Designing a minibinder for olfactomedin-like protein 2B

How can a small helical protein cover a surface where oily and charged groups lie side by side? This site, on olfactomedin-like protein 2B from Eupercaria, combines aromatic and aliphatic side chains with charged loop residues and exposed backbone. Burying the nonpolar groups is generally favorable, whereas polar groups need partners to replace the water they lose.

The target, possibly a single domain of the protein: VQFAVDESGLWLLYPALDTEGFHQEVILLLHLRHRDLQPIQSFRTGLRRGRYGNSFLVCGVLYAVNSMEHRYANVTYAFDTHTLTHTVPSLAFTNMHTHTSQVAYCPMDKKLYAWDNAHQMTYDLVFAY

The starting binder: MSEEEFRRLAAALAIFEELADEDFDSEAERRRYIRREARDISRQRFGDDDEEFEKFWAKYEAQ

All structures and outcomes here are model predictions, not experimental findings. Each round makes substitutions in the working design, the best binder so far, and is compared with it. Residues belong to the binder unless identified as the target's.

1. What follows from F16→Y in helix 1 and I41→T in helix 2? Result: The pair is predicted to be very harmful, leaving no reliable binding pose. F16 ordinarily rests against target V1, Y14 and P15, and I41 against target V1. Both substitutions bring a hydroxyl into largely nonpolar contacts, which may be costly.

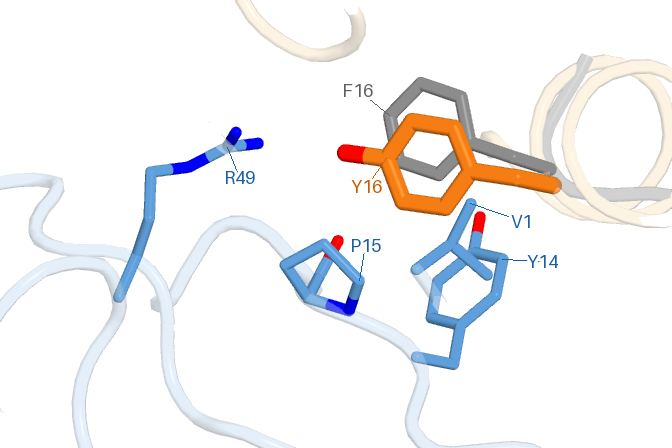
F16→Y is overlaid on the earlier pose, with the old side chain gray, the new one orange, and target V1, Y14, P15 and R49 blue. Each close-up shows one of several predicted models, with close polar atoms joined by dashes; only those that persist from model to model count as bonds in the text.

2. How does F16→L fare alongside R45→F in helix 2? Result: The variant greatly underperforms in silico and cannot be placed with confidence. Leucine is nonpolar but lacks the flat ring that meets target Y14 and P15, so shape may matter. R45 only grazes target H99 and S101, though its replacement could also contribute.

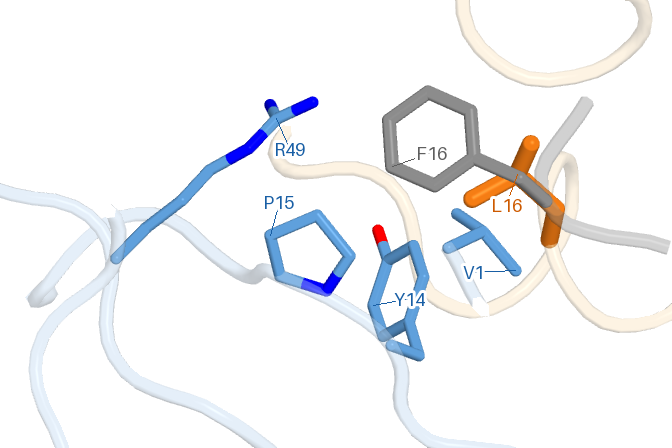
F16→L is shown with target V1, Y14, P15 and R49.

3. What about I41→V with R45→H, both in helix 2? Result: Predicted affinity is higher, and both substitutions enter the working design. The shorter valine only brushes target V1, while histidine, like arginine before it, skims target H99 and S101. These faint contacts do not explain the gain.

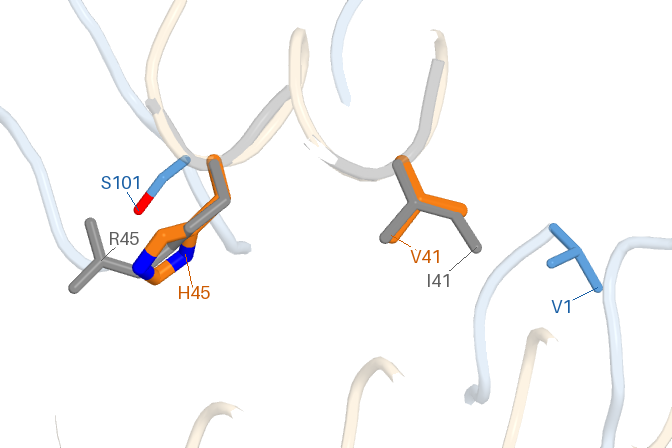
R45→H and I41→V appear beside target V1 and S101.

4. What happens with E22→R in the loop and Y33→R in helix 2? Result: Predicted affinity is far lower, and no dependable pose emerges. Both original residues lie against target L17. Two positive side chains may suit that leucine poorly, particularly with the tyrosine ring gone.

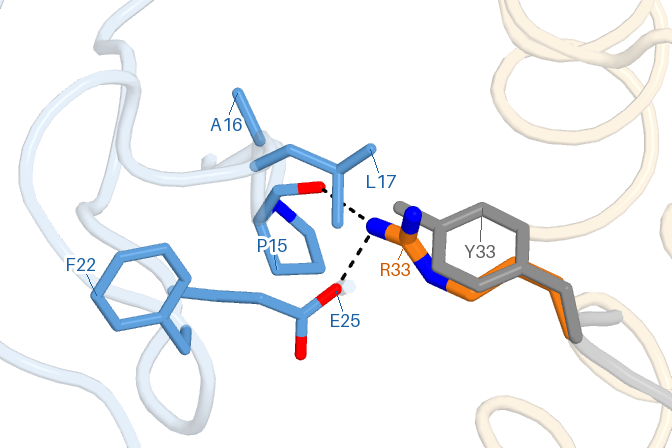
Y33→R is shown near target P15, A16, L17 and E25.

5. How do I15→F in helix 1 and V41→A compare with the working design? Result: Together they underperform badly in silico. F15 keeps target L12 and L37 and reaches target L32, but both it and A11 lose target F3, and L19 loses its backbone hydrogen bond to target Y14. The ring may be too bulky here, although A41, still just grazing target V1, could share the blame.

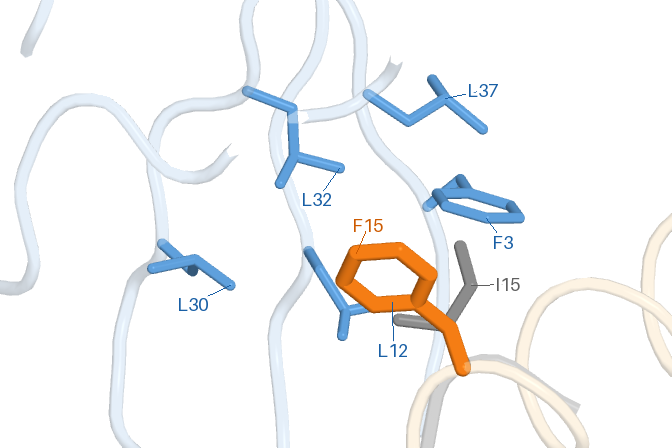
I15→F sits among target F3, L12, L30, L32 and L37.

6. What if F16→Y is paired with E37→D in helix 2? Result: The combination is predicted to be very harmful, with no trustworthy pose. E37 normally hydrogen-bonds to the backbone of target V1 and forms a salt bridge with target R49, and aspartate may fall short of them. Suspicion also returns to the hydroxyl of Y16, though neither round isolates it.

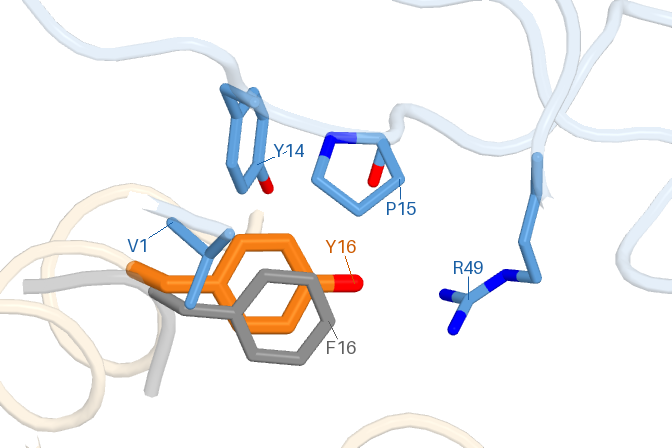
F16→Y is laid onto the earlier pose beside target V1, Y14, P15 and R49.

7. What is the effect of L13→Y in helix 1 with E22→Y in the loop? Result: Predicted affinity is much lower, and the binder's placement becomes uncertain. L13 scarcely reaches target V1, while E22 leans on target L17. There may be too little room for an aromatic ring at one or both positions.

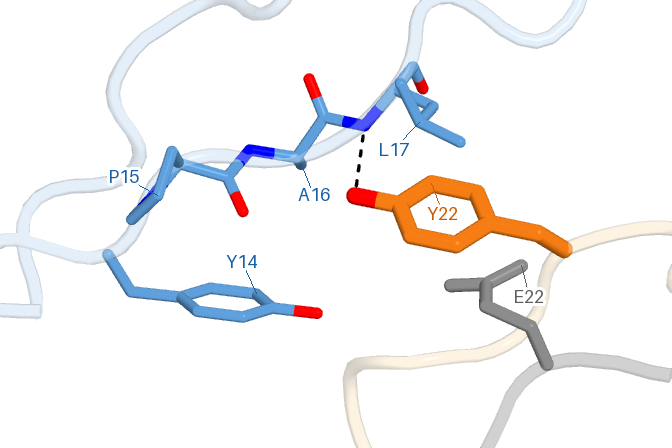
E22→Y is drawn with target Y14, P15, A16 and L17.

8. How does helix 1 respond to the conservative pair I15→V and E18→D? Result: The variant underperforms by a wide margin in silico and has no convincing pose. I15 fits against target F3, L12 and L37, a patch that valine may underfill. E18 hardly meets target Q38, but aspartate could destabilize the helix.

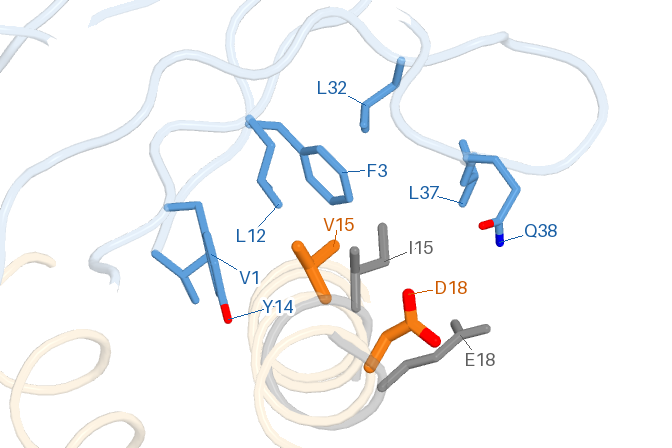
I15→V and E18→D are overlaid on the earlier pose near target F3, L12, L37 and Q38.

9. What comes of A11→Y in helix 1 with E37→R? Result: This is predicted to be severely harmful, and no reliable complex is modelled. A11 sits against target F3, where tyrosine may not fit. Reversing the charge at position 37 probably turns attraction to target R49 into repulsion.

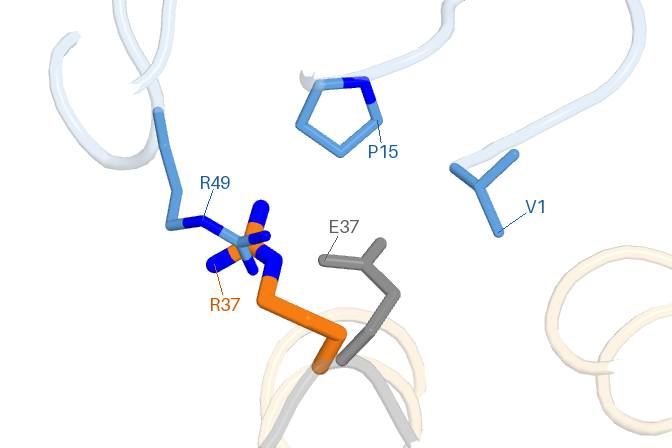
E37→R is laid onto the earlier pose with target V1, P15 and R49.

10. Where do A12→P and E18→D, both in helix 1, lead? Result: Predicted affinity is far lower, with the pose unresolved. A12 nestles against target V1 and F3. Proline lacks the backbone NH that a helix needs and may distort this stretch, though E18→D is again a possible contributor.

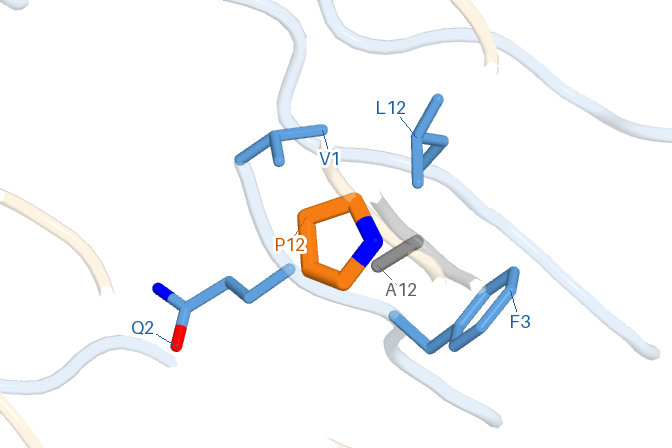
A12→P is overlaid on the earlier pose beside target V1, Q2, F3 and L12.

11. What do E22→Q in the loop and Q44→A in helix 2 do? Result: They strongly underperform in silico, and the binder finds no clear placement. Q44 touches target M68 and hydrogen-bonds through its own backbone to target H99, so shortening it may remove useful packing. Glutamine preserves the size of E22 beside target L17 but removes its charge.

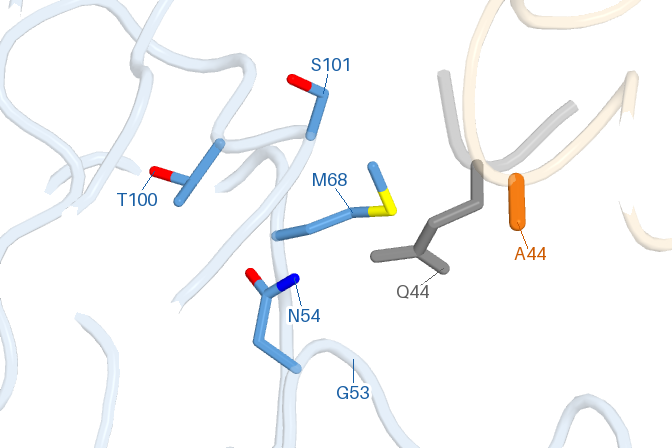
Q44→A is shown with target N54, M68, T100 and S101.

12. How does R8→L in helix 1 fare with V41→L? Result: The pair is predicted to be very harmful. Both leucines reach target F3, but the pose shifts: A11 and I15 lose that ring, A12 loses target V1, and the hydrogen bond from R8 to target Q102 disappears. New contacts from helix 2, including a hydrogen bond from Y33 to target E25, apparently cannot compensate.

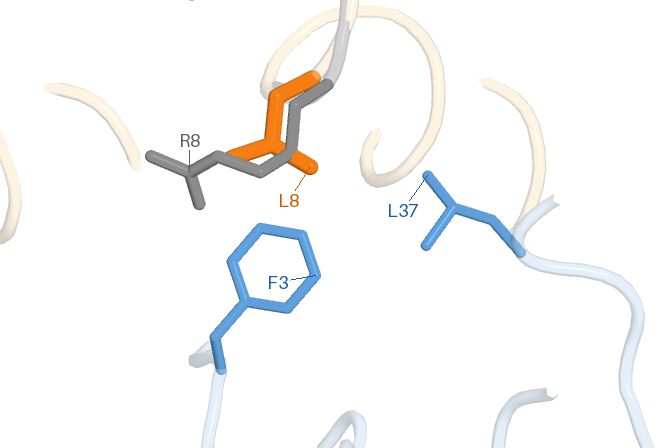
R8→L appears near target F3 and L37, with the old binder laid onto the new pose.

13. What follows from I15→K in helix 1 and E22→G in the loop? Result: The variant outperforms the working design in silico and replaces it. K15 gives up target F3 but keeps target L12 and L37, adding a hydrogen bond to the latter's backbone. Its long carbon chain plausibly supplies packing while its amine finds a polar partner. G22 makes no lasting contact, and D23 takes over at target L17, perhaps because glycine lets the loop rearrange. The gain comes despite losing the salt bridge from E37 to target R49 and the backbone hydrogen bond from L19 to target Y14. Neither substitution can be credited alone.

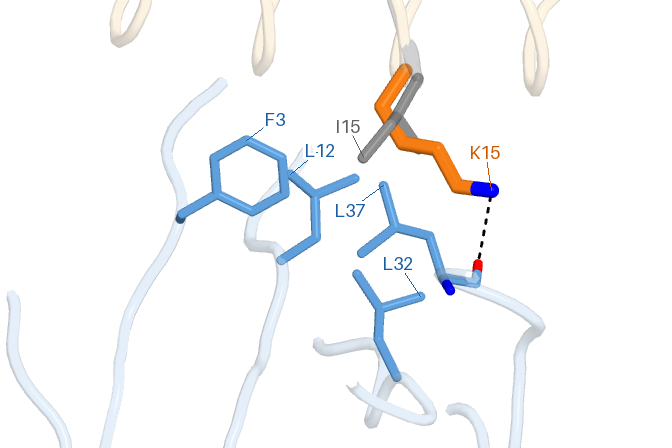
I15→K is shown among target F3, L12, L32 and L37.

14. What happens when helix 1 takes A12→F and F16→Y? Result: Predicted affinity is much lower, without a credible pose. Phenylalanine probably crowds target V1 and F3, where alanine fits closely. Y16 again places a hydroxyl at the position facing target Y14 and P15.

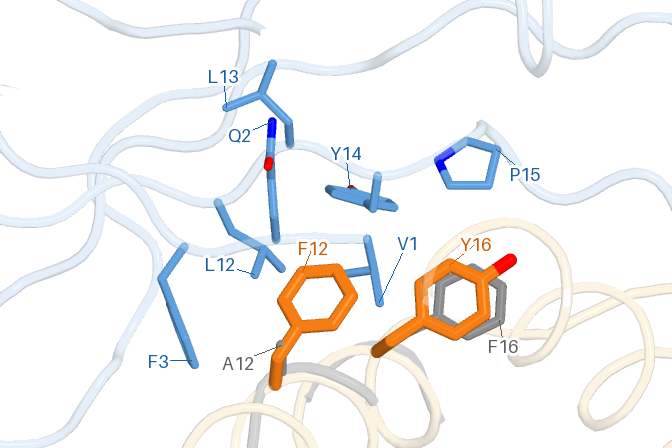
A12→F and F16→Y are overlaid on the earlier pose near target V1, F3, Y14 and P15.

15. How about F24→N in the loop with Y33→K? Result: The variant underperforms severely in silico, and its position on the target is uncertain. In the working design both rings lie against target L17, and Y33 also hydrogen-bonds to the backbone of target A16 and D18. The polar replacements probably dismantle this cover.

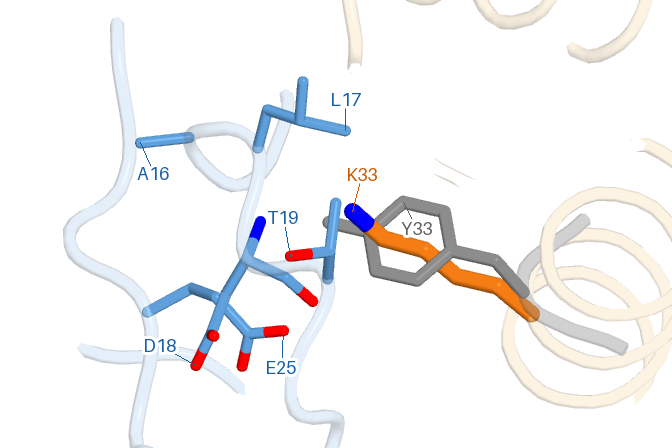
Y33→K is laid onto the earlier pose beside target A16, L17 and D18.

16. What do D40→E and Q44→M do in helix 2? Result: They are predicted to be highly harmful, leaving no dependable pose. The side chain of Q44 now hydrogen-bonds to target Q2 and the backbone of target S101, a role methionine cannot fill. Glutamate keeps the charge of D40, but its extra length may misalign the salt bridge with target R49.

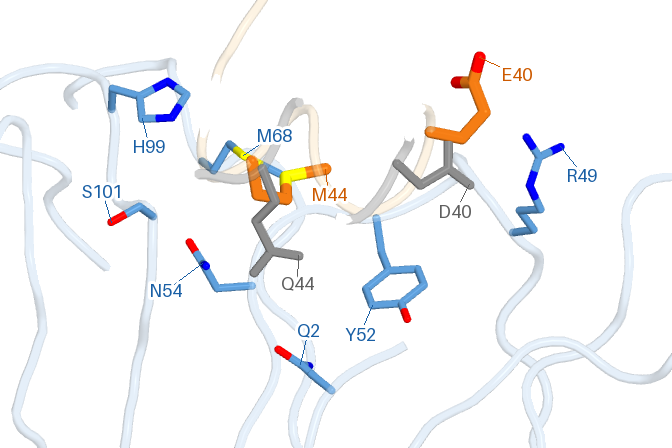
Q44→M and D40→E are overlaid on the earlier pose near target Q2, R49, H99 and S101.

17. What is the effect of A20→G in helix 1 with Y33→W? Result: Predicted affinity is far lower. W33 still covers target L17 but loses the hydrogen bonds to target A16 and D18, and D23 leaves that leucine. G20 gains a backbone hydrogen bond to target Y14, and E37 regains its salt bridge with target R49. The missing tyrosine bonds, or a helix loosened by glycine, may outweigh these gains.

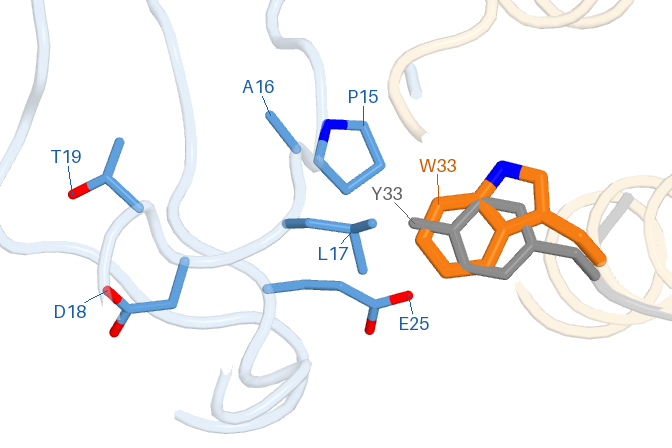
Y33→W is drawn with target A16, L17, D18 and E25.

18. How do D23→E in the loop and F46→W in helix 2 fare? Result: They are predicted to be harmless but bring no clear benefit, so the working design stands. E23 keeps the contact with target L17, and W46 remains at the fringe of target H99. Small gains and losses elsewhere appear to balance.

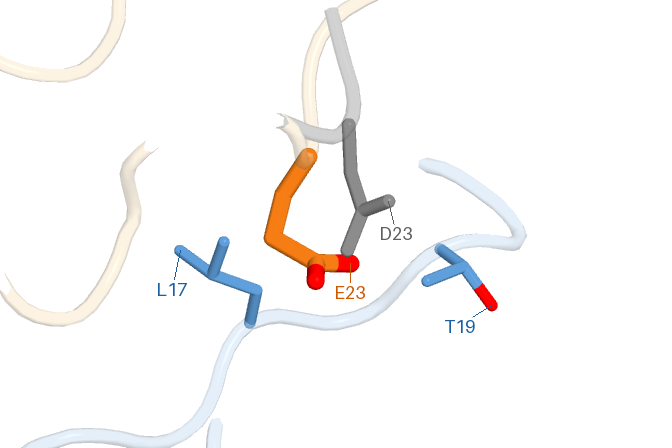
D23→E is shown beside target L17 and T19.

The best design is the one from round 13, carrying I15→K, E22→G, I41→V and R45→H. It far outperforms the starting binder in silico, and its interface is modelled with confidence.

Its sequence: MSEEEFRRLAAALAKFEELADGDFDSEAERRRYIRREARDVSRQHFGDDDEEFEKFWAKYEAQ

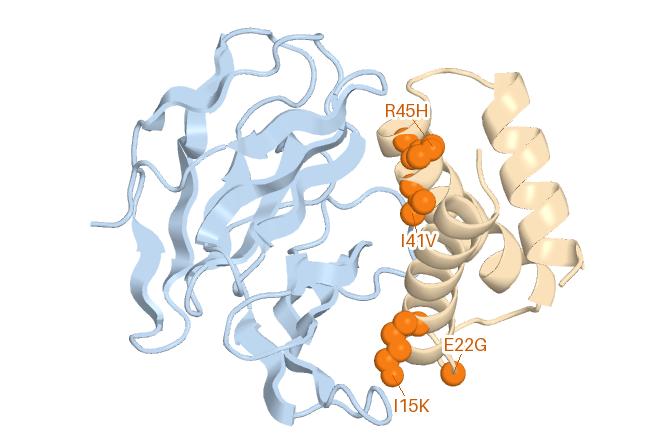
The final complex shows the target in pale blue and the binder in pale orange, with side chains that differ from the start as orange spheres.

What does this target want? Because substitutions come in pairs, preferences at single positions are inferences. In helix 1, the predictions favor small residues at 11 and 12 against target F3, phenylalanine at 16 against target V1, Y14 and P15, and L19 against target Y14 and L30. R8 supplies a hydrogen bond to target Q102, and lysine at 15 offers both packing and a hydrogen bond at target L37. In the loop, they favor glycine at 22, in company with K15, while an acidic residue at 23 and the ring of F24 meet target L17.

In helix 2, the predictions favor tyrosine at 33, which both covers target L17 and bonds to the neighboring backbone. They also favor polar residues of the appropriate reach: R36 for target E25, E37 for the backbone of target V1, D40 for target R49, and Q44 for target Q2 and S101. They argue against bulk at 11 or 12, proline within helix 1, a ring at 15, tyrosine or leucine at 16, and trading hydrogen-bonding side chains for extra nonpolar surface.